# Nanobody mutations at the surface of immunity protein Imm1

The surface covered by this nanobody was a stretch of strands and adjoining loops on the immunity protein Imm1 from Streptoalloteichus. It combined histidines and charged side chains with an exposed phenylalanine and a methionine-rich tail. The structures and changes in binding described here were all predicted by computation, and none was measured.

Target sequence: MAHQLEVYYEFEHDDEPVVVATPEQAGEVLERMRAAYAGRRPVMAQVVIAGSTGFEHLHVGVDGEVGVVSFTGPAGGFHSLGDPAPGEVTFYYGGHNRELPANARVPLADVKHAMAEFLTSGGKRPSCLRWQPMAMM

Starting nanobody: QVQLVESGGGLVQAGGSLRLSCAASGSTSSIDSIGWYRQAPGKERELVAAIDIDIDRIYYADSVKGRFTISRDNAKNTVYLQMNSLKPEDTAVYYCAALVLSRSLYYWGQGTQVTVSS

Backbone model:
């Protein structure tokens, strides 16, 4: 079954999201995000399977040569897990800052692979990354 | 900080109904998703129903579709779970949970017991 993604990282996308139908297009949209926000700030996009009523979704962040991935699904929320690092990093999303642990950073290539796997699996949590659960209060 | 207080649990016979409430207070405008989880003794916690404001969607677990309805009253910062046609297997502690993506945190209520007798 062929799937498509809807990607939201600008206010205009609320009405007309970026449609991603191939792994190549997933990489292209991330490069567009990187270019659009180069020299300004790290940027994050919401990613869902087009037409799905499911709960699974990604947020993907880009900051130069690195990025972050978050997955939200029925079992809870998770962040990518990269090299150890203290503190937090912040991404711009929808007029807001989103704070993630700094050790969530992974190479941009890994963000591209994760987004492609989310597409081809139809919304499953990408297996190409290591994951850490979001903190609970 | 977000605080969540559940109410409305209790004992009910199979086929009956209950309405759970979750009153949210504090930084409620930061909530991106809010819903209900349940945990029966010896079982893993499972998501029952949720409203995800970030992706503008409502989710129901397959086991409750057609029987449970989640809704919210934004003016009261309250989320409801209307539970109809209750079955003994719905017996669990029901927790309200809220995801605040800006802090990457889940906030949880204290839980409310629902017991469905045969």
């Amino acid at each position: 079954m062929a799937h498509q993604l809807e990607v939201y990282y600008e206010f205009e996308h609320d009405d007309e999201p970026v449609v991603v139908a191939t792994p190549e297009q997933a990489g292209e949209v991330l490069e567009r995000m990187r270019a659009a926000y180069a020299g300004r700030r790290p940027v994050m996009a919401q990613v869902v399977i087009a037409g799905s009523t499911g709960f699974e979704h990604l947020h993907v962040g880009v900051d130069g040569e690195v990025g972050v991935v978050s997955f939200t699904g029925p079992a809870g929320g998770f962040h990518s897990l990269g090299d150890p690092a203290p503190g937090e990093v912040t991404f711009y999303y929808g007029g807001h800052n989103r704070e993630l642990p700094a050790n969530a950073r992974v190479p941009l290539a890994d963000v591209k692979h994760a987004m492609a796997e989310f597409l081809t699996s139809g919304g499953k949590r990408p297996s190409c990354l290591r994951w850490q659960p979001m903190a609970m209060m | 900080q977000v605080q969540l207080v559940e109410s409305g649990g209790g004992l009910v016979q199979a086929g009956g109904s209950l309405r759970l409430s979750c009153a949210a207070s504090g930084s409620t405008s930061s909530i991106d998703s809010i819903g209900w989880y349940r945990q029966a003794p010896g079982k893993e916690r499972e998501l029952v129903a949720a409203i995800d404001i970030d992706i503008d969607r409502i989710y129901y677990a397959d086991s409750v579709k057609g029987r449970f309805t989640i809704s919210r009253d934004n003016a009261k910062n309250t989320v409801y779970l209307q539970m109809n046609s209750l079955k003994p297997e719905d017996t669990a502690v029901y927790y309200c949970a809220a995801l605040v993506l800006s802090r990457s945190l889940y906030y949880w209520g204290q839980g409310t017991q629902v017991t469905v007798s045969s």

Numbering is sequential along each chain rather than by an antibody scheme. Each step mutated the incumbent, the best nanobody so far, and was compared with it. Residues in three-letter form belong to the target unless marked as the binder's.

Step 1. Three mutations came together: isoleucine 55 to valine, arginine 57 to lysine and leucine 105 to phenylalanine. In CDR2, the isoleucine had packed against Gln46, Val48 and His57, and the arginine had hydrogen-bonded to the backbone of Ser52 and Gly54. The CDR3 leucine had rested on Ala135 and Met137. Predicted affinity fell sharply. No reliable pose emerged, so the cause could not be traced.

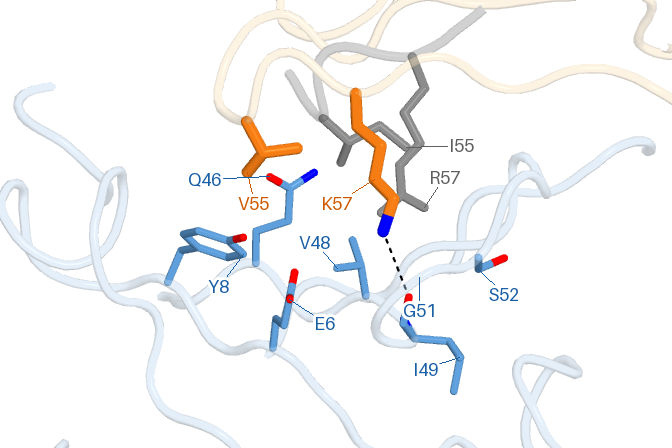
Arginine 57 to lysine and isoleucine 55 to valine near Gln46, Val48 and Ser52, with old side chains gray, new ones orange and target residues blue. Each close-up shows one of several predicted models, with close polar atoms joined by dashes; some don't hold up in repeat predictions, and the text doesn't count them.

Step 2. Isoleucine 55 to valine was combined with leucine 101 to tyrosine and tyrosine 106 to asparagine. The CDR3 leucine had lain against Arg98, while the tyrosine had touched Gly76 and made backbone hydrogen bonds with Ala135 and Met137. The set was predicted to impair binding severely. Its placement was uncertain, though the smaller side chains at 55 and 106 may have cost packing.

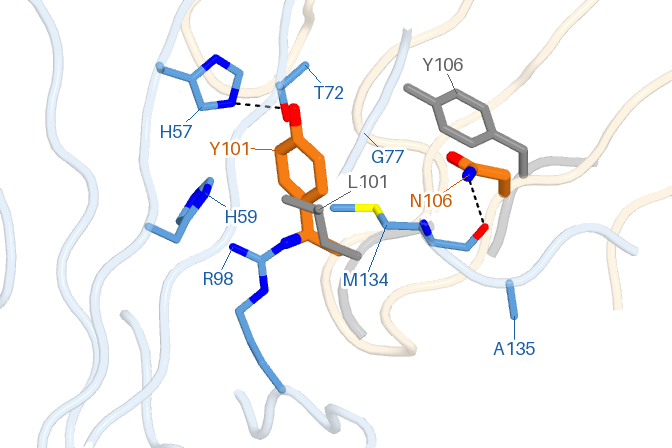
Tyrosine 106 to asparagine and leucine 101 to tyrosine, with Thr72, Arg98 and Met134.

Step 3. Aspartate 54 to serine accompanied arginine 57 to lysine. The CDR2 aspartate had hydrogen-bonded to Gln46, His59 and Tyr93 and formed a salt bridge with Arg98. Predicted affinity fell. Serine only grazed Gln46, and lysine kept the bond to Ser52 but lost Gly54. The thinner polar network probably accounted for the decline.

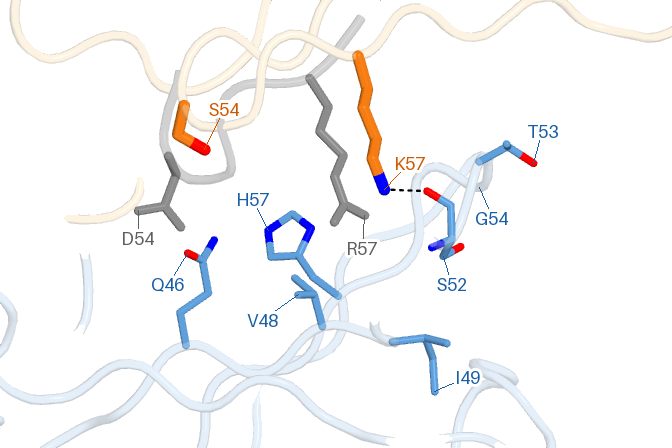
Arginine 57 to lysine and aspartate 54 to serine, with Gln46, Ser52 and Gly54.

Step 4. Alanine 50 to arginine, at a CDR2 position that had sat against Phe55, was paired with arginine 57 to lysine. They were predicted to weaken binding greatly. The complex could not be modelled with confidence; a long, charged side chain may have crowded the phenylalanine ring.

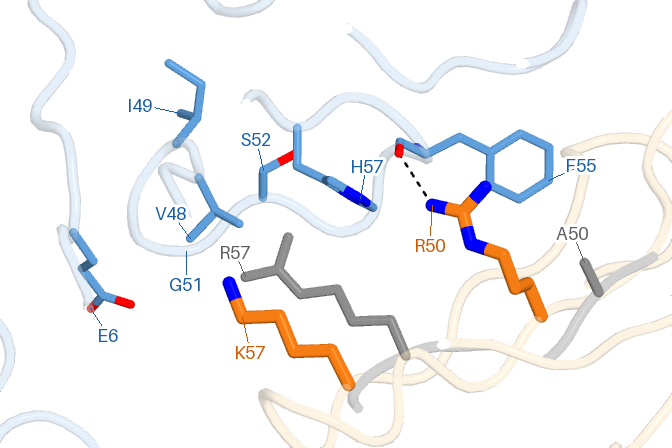
Arginine 57 to lysine and alanine 50 to arginine, with Ser52, Phe55 and His57.

Step 5. The mutations were aspartate 32 to glutamate in CDR1, and leucine 99 to glutamine and serine 102 to glutamine in CDR3. The aspartate had formed a salt bridge with Arg98, the leucine had brushed Thr72 and Met134, and the serine had paired with the Glu99 backbone. Predicted affinity rose, and this became the incumbent. Glutamate kept the bridge and reached His59 and Tyr93. Glutamine 99 hydrogen-bonded to Thr72, and glutamine 102 to His96. Longer polar side chains seemed to suit these partners, although their separate contributions were unknown.

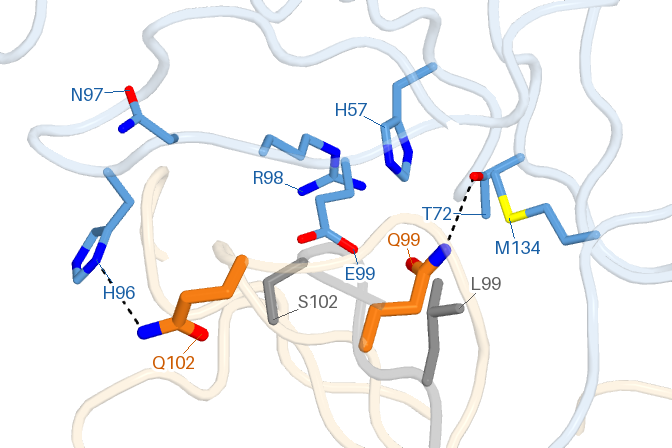
Serine 102 to glutamine and leucine 99 to glutamine, with Thr72, His96 and Glu99.

Step 6. Leucine 101 to phenylalanine came with tyrosine 106 to phenylalanine. The leucine had by then settled against Tyr93 and His96, and the tyrosine still touched Gly76. The pair was predicted to strengthen binding greatly and was carried forward. Phenylalanine 101 kept the same partners, plausibly offering their rings a broader face. Phenylalanine 106 retained its backbone bonds and added packing on Thr72 and Met134, perhaps fitting better without a hydroxyl.

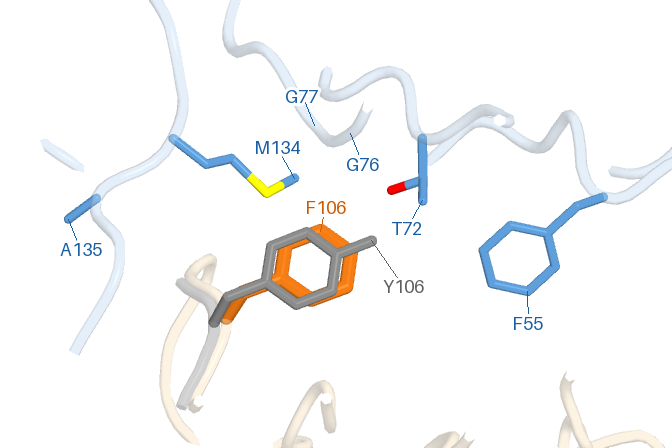
Tyrosine 106 to phenylalanine, with Thr72, Gly76 and Met134.

Step 7. Aspartate 54 to phenylalanine was joined by arginine 103 to aspartate in CDR3. Aspartate 54 had bonded to Gln46 and Tyr93 while lying near the like-charged Asp14; the arginine had scarcely contacted Arg98 and Glu99. Predicted affinity was essentially unchanged, so the incumbent stayed. The ring packed against Tyr8, Gln46, Tyr93 and Gly94, and aspartate 103 made a backbone bond to Arg98. These gains may have offset hydrogen bonds lost here and elsewhere.

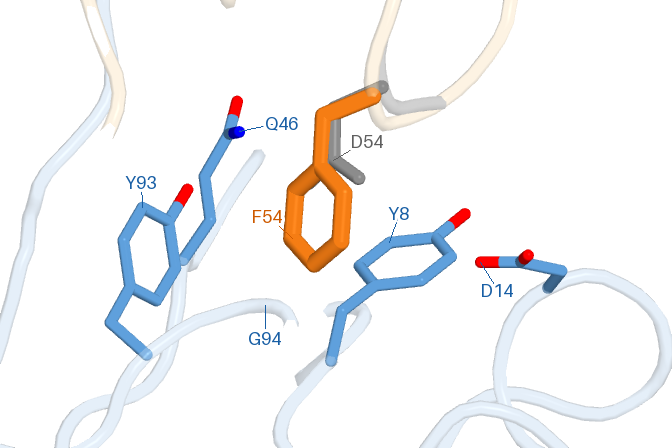
Aspartate 54 to phenylalanine, with Tyr8, Asp14, Gln46 and Tyr93.

Step 8. Glutamine 99 to glutamate and phenylalanine 101 to threonine altered the residues that had met Thr72 and the rings of Tyr93 and His96, respectively. Predicted affinity fell steeply. Glutamate traded the Thr72 bond for a salt bridge with Arg98. Threonine still touched both rings, but probably covered much less of them.

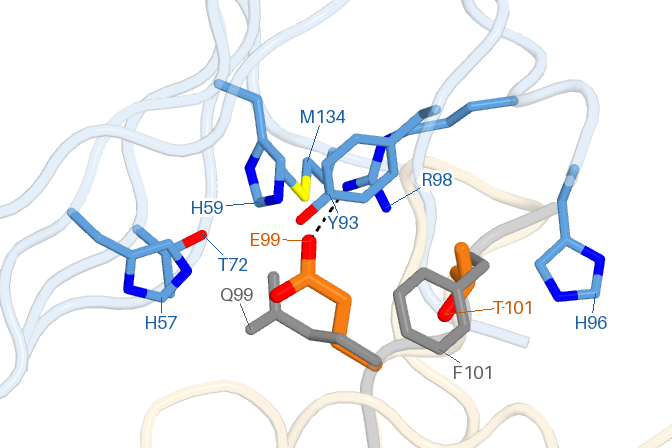
Glutamine 99 to glutamate and phenylalanine 101 to threonine, with Thr72, Tyr93, His96 and Arg98.

Step 9. Tyrosine 59 to lysine was tried with serine 104 to threonine. The CDR2 tyrosine had covered Thr53, Gly54 and Phe55, and the CDR3 serine had bonded to Ser70, His79 and the Glu99 backbone. Together they were predicted to impair binding markedly. No dependable pose was found. Losing the ring or branching the snug serine could each have been responsible.

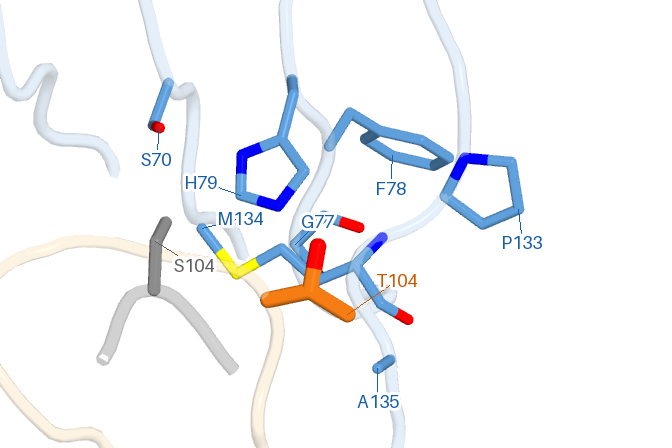
Serine 104 to threonine, with the variant overlaid on the earlier pose, near Ser70 and His79.

Step 10. CDR3 received arginine 103 to glycine, leucine 105 to isoleucine and phenylalanine 106 to tyrosine. The arginine had made little contact, the leucine had packed on Ala135 and Met137, and the phenylalanine on Thr72, Gly76 and Met134. A large fall in predicted affinity followed, without a trustworthy pose. The restored hydroxyl was one suspect, and a loop loosened by glycine another.

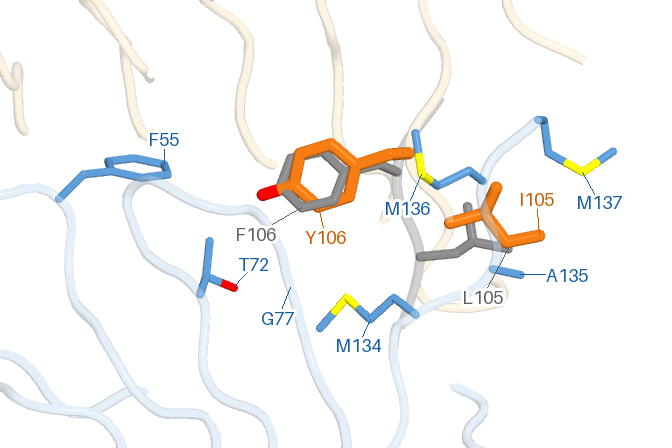
Phenylalanine 106 to tyrosine and leucine 105 to isoleucine, with Thr72, Met134, Ala135 and Met137.

Step 11. Glutamate 32 to aspartate, glutamine 99 to leucine and phenylalanine 101 to leucine restored starting residues. The outgoing side chains had collectively engaged Gln46, His59, Thr72, Tyr93, His96 and Arg98. The reversions were predicted to weaken binding severely. The pose was unresolved, but the result agreed with the earlier gains from longer polar and aromatic side chains.

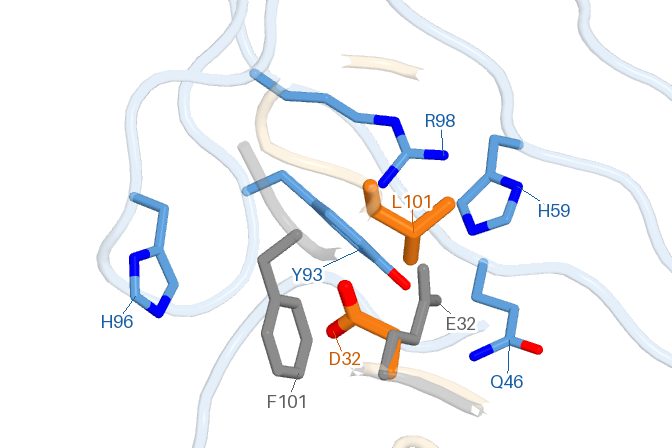
Phenylalanine 101 to leucine and glutamate 32 to aspartate, overlaid on the earlier pose, near His59, Tyr93 and Arg98.

Step 12. This step combined arginine 57 to threonine, glutamine 99 to asparagine and serine 104 to isoleucine. The old residues had hydrogen-bonded, in turn, to Ser52, to Thr72, and to Ser70 and His79. Predicted affinity fell a long way, and no convincing complex formed. Threonine and asparagine were perhaps too short, and isoleucine had no hydroxyl to offer.

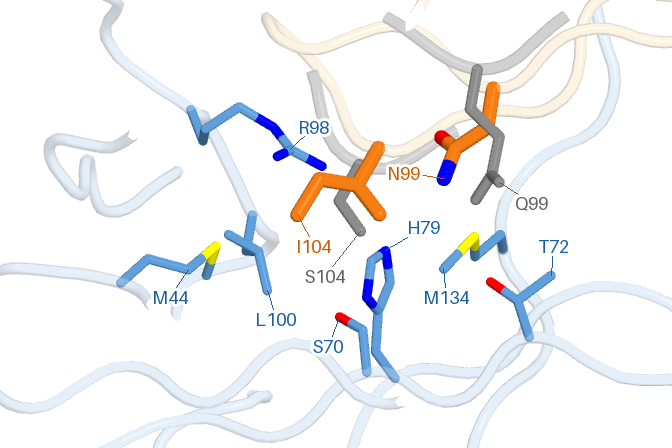
Serine 104 to isoleucine and glutamine 99 to asparagine, with Ser70, Thr72 and His79.

Step 13. Phenylalanine 101 to leucine, glutamine 102 to serine and phenylalanine 106 to tyrosine changed residues that had met Tyr93 and His96 on one side, and Thr72 and Met134 on the other. They were predicted to impair binding heavily. The placement was unreliable, but undoing both mutations from step 6 probably contributed.

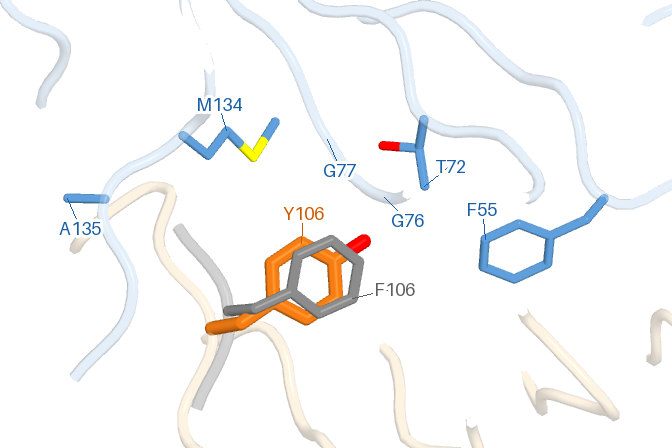
Phenylalanine 106 to tyrosine, with Thr72, Gly76 and Met134.

Step 14. Glutamate 32 to aspartate came with aspartate 54 to glutamate and valine 100 to proline. Both acids had bonded to Gln46 and Tyr93, the glutamate also to His59 and Arg98, and the CDR3 valine's backbone to Arg98. Predicted affinity fell substantially. Aspartate 32 no longer reached Gln46 or His59, and glutamate 54 lost its hydrogen bonds while staying near Asp14. Proline kept the backbone bond, so the misplaced acids seemed the likelier cause.

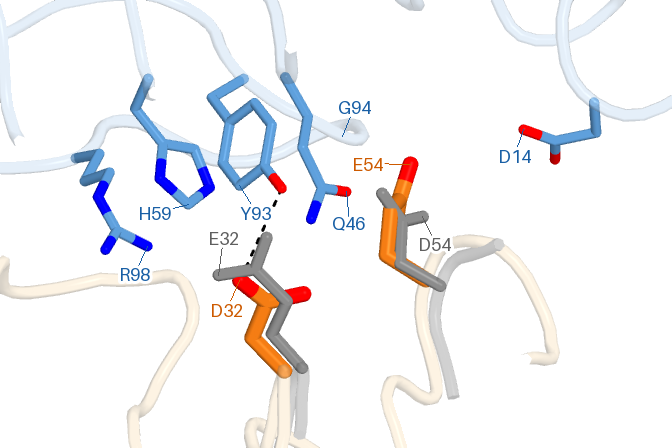
Glutamate 32 to aspartate and aspartate 54 to glutamate, with Asp14, Gln46, His59 and Tyr93.

Step 15. Arginine 57 to lysine and tyrosine 59 to tryptophan replaced residues that had contacted the loop from Ser52 to Phe55. The pair was predicted to weaken binding. Tryptophan preserved the packing and added a bond to the Gly54 backbone, whereas lysine lost the Ser52 bond. Lysine may have gripped this backbone less well than arginine's branched tip.

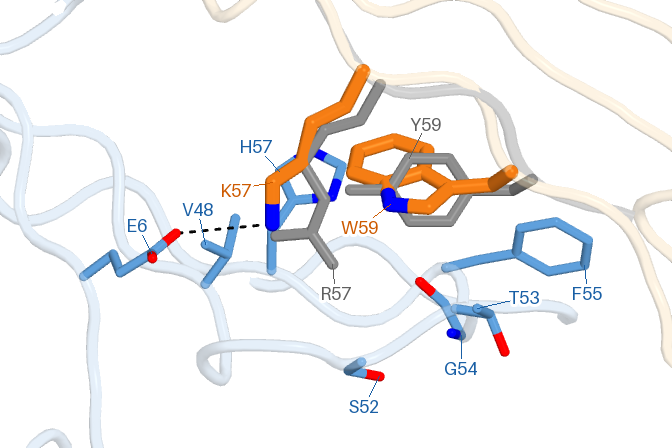
Tyrosine 59 to tryptophan and arginine 57 to lysine, with Ser52, Gly54 and Phe55.

Step 16. Valine 100 to isoleucine and tyrosine 107 to tryptophan enlarged CDR3 residues that had met Arg98 through the backbone and Met137 through packing, respectively. Predicted affinity fell. Both contacts persisted, leaving the decline unexplained.

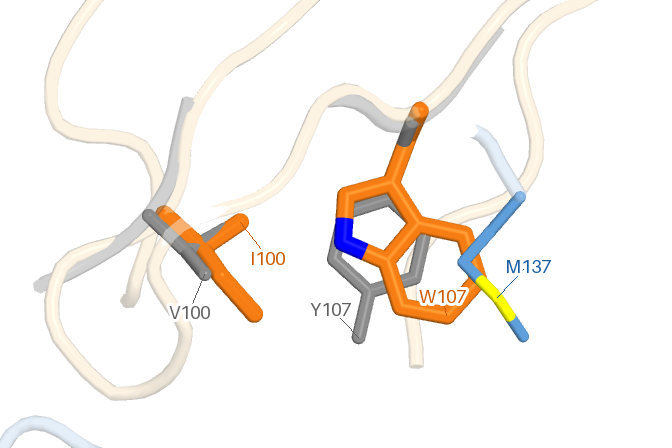
Valine 100 to isoleucine and tyrosine 107 to tryptophan, with Met137.

Step 17. Serine 29 to phenylalanine changed a CDR1 residue that had no consistent contact with the target. It was predicted to improve binding and gave a new incumbent. The ring made no lasting contact either, and the binder's Ser104 lost a bond to His79, so the contacts did not explain the gain.

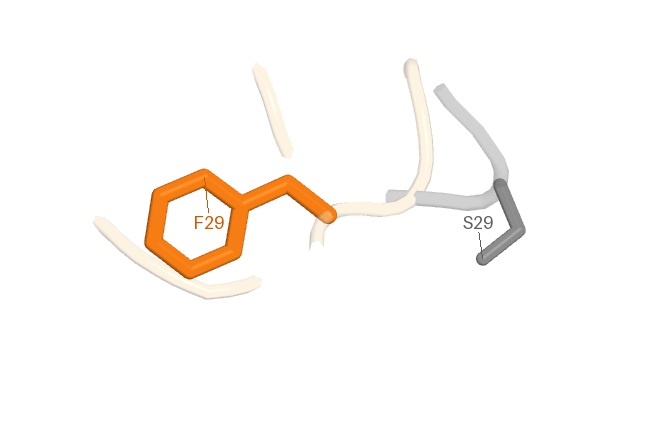
Serine 29 to phenylalanine, with the old binder overlaid on the new pose and no target residue near enough to draw.

Step 18. Aspartate 52 to isoleucine was paired with aspartate 54 to serine in CDR2. The first aspartate had only skimmed Gln46; the second had bonded to Gln46 and Tyr93 near Asp14. Predicted affinity rose, and both were kept. Isoleucine packed on Phe55 and His57, while serine held Gln46 without the repulsion. Unlike in step 3, position 54 had no salt bridge to lose, and the binder's Glu32 now served His59 and Tyr93, which may have made serine acceptable.

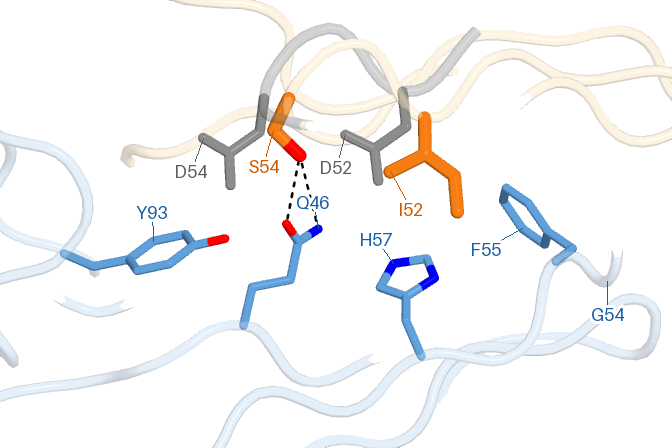
Aspartate 54 to serine and aspartate 52 to isoleucine, with Gln46, Phe55 and His57.

The best design carried the mutations from steps 5, 6, 17 and 18. Its interface was modelled confidently, and its predicted affinity was far above that of the starting nanobody.

Final nanobody: QVQLVESGGGLVQAGGSLRLSCAASGSTFSIESIGWYRQAPGKERELVAAIIISIDRIYYADSVKGRFTISRDNAKNTVYLQMNSLKPEDTAVYYCAAQVFQRSLFYWGQGTQVTVSS

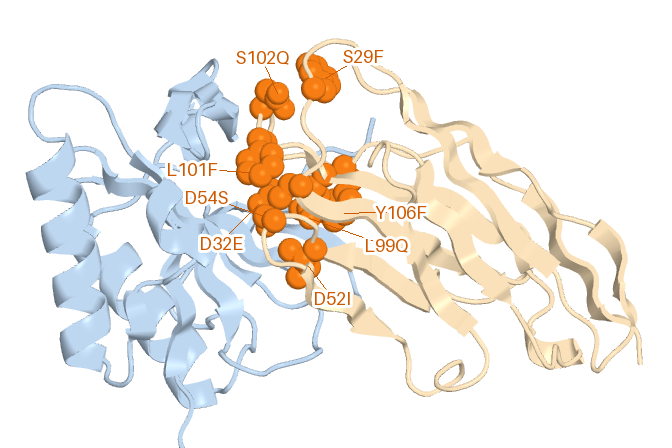
The whole final complex, with the target pale blue, the binder pale orange and side chains that differ from the start as orange spheres.

For this target, the predictions favored long polar side chains at the center: glutamate 32 reaching His59, Tyr93 and Arg98, glutamine 99 at Thr72, and glutamine 102 at His96. They favored phenylalanine 101 against Tyr93 and His96, and phenylalanine 106 against Thr72 and Met134, with CDR3 backbone bonds to Glu99 and the tail. Around Phe55, the preferred arrangement was a small residue at 50, a hydrophobic one at 52, arginine at 57 and an aromatic at 59. Small polar serines suited 54 and 104, and phenylalanine at 29 helped for unclear reasons.

Most mutations were tested in groups, so these assignments remained inferences. With that caution, the predictions argued against shortening the central side chains, replacing arginine 57, adding bulk at 50 or 104, restoring the hydroxyl at 106, and leaving an acid at 54 close to the target's Asp14.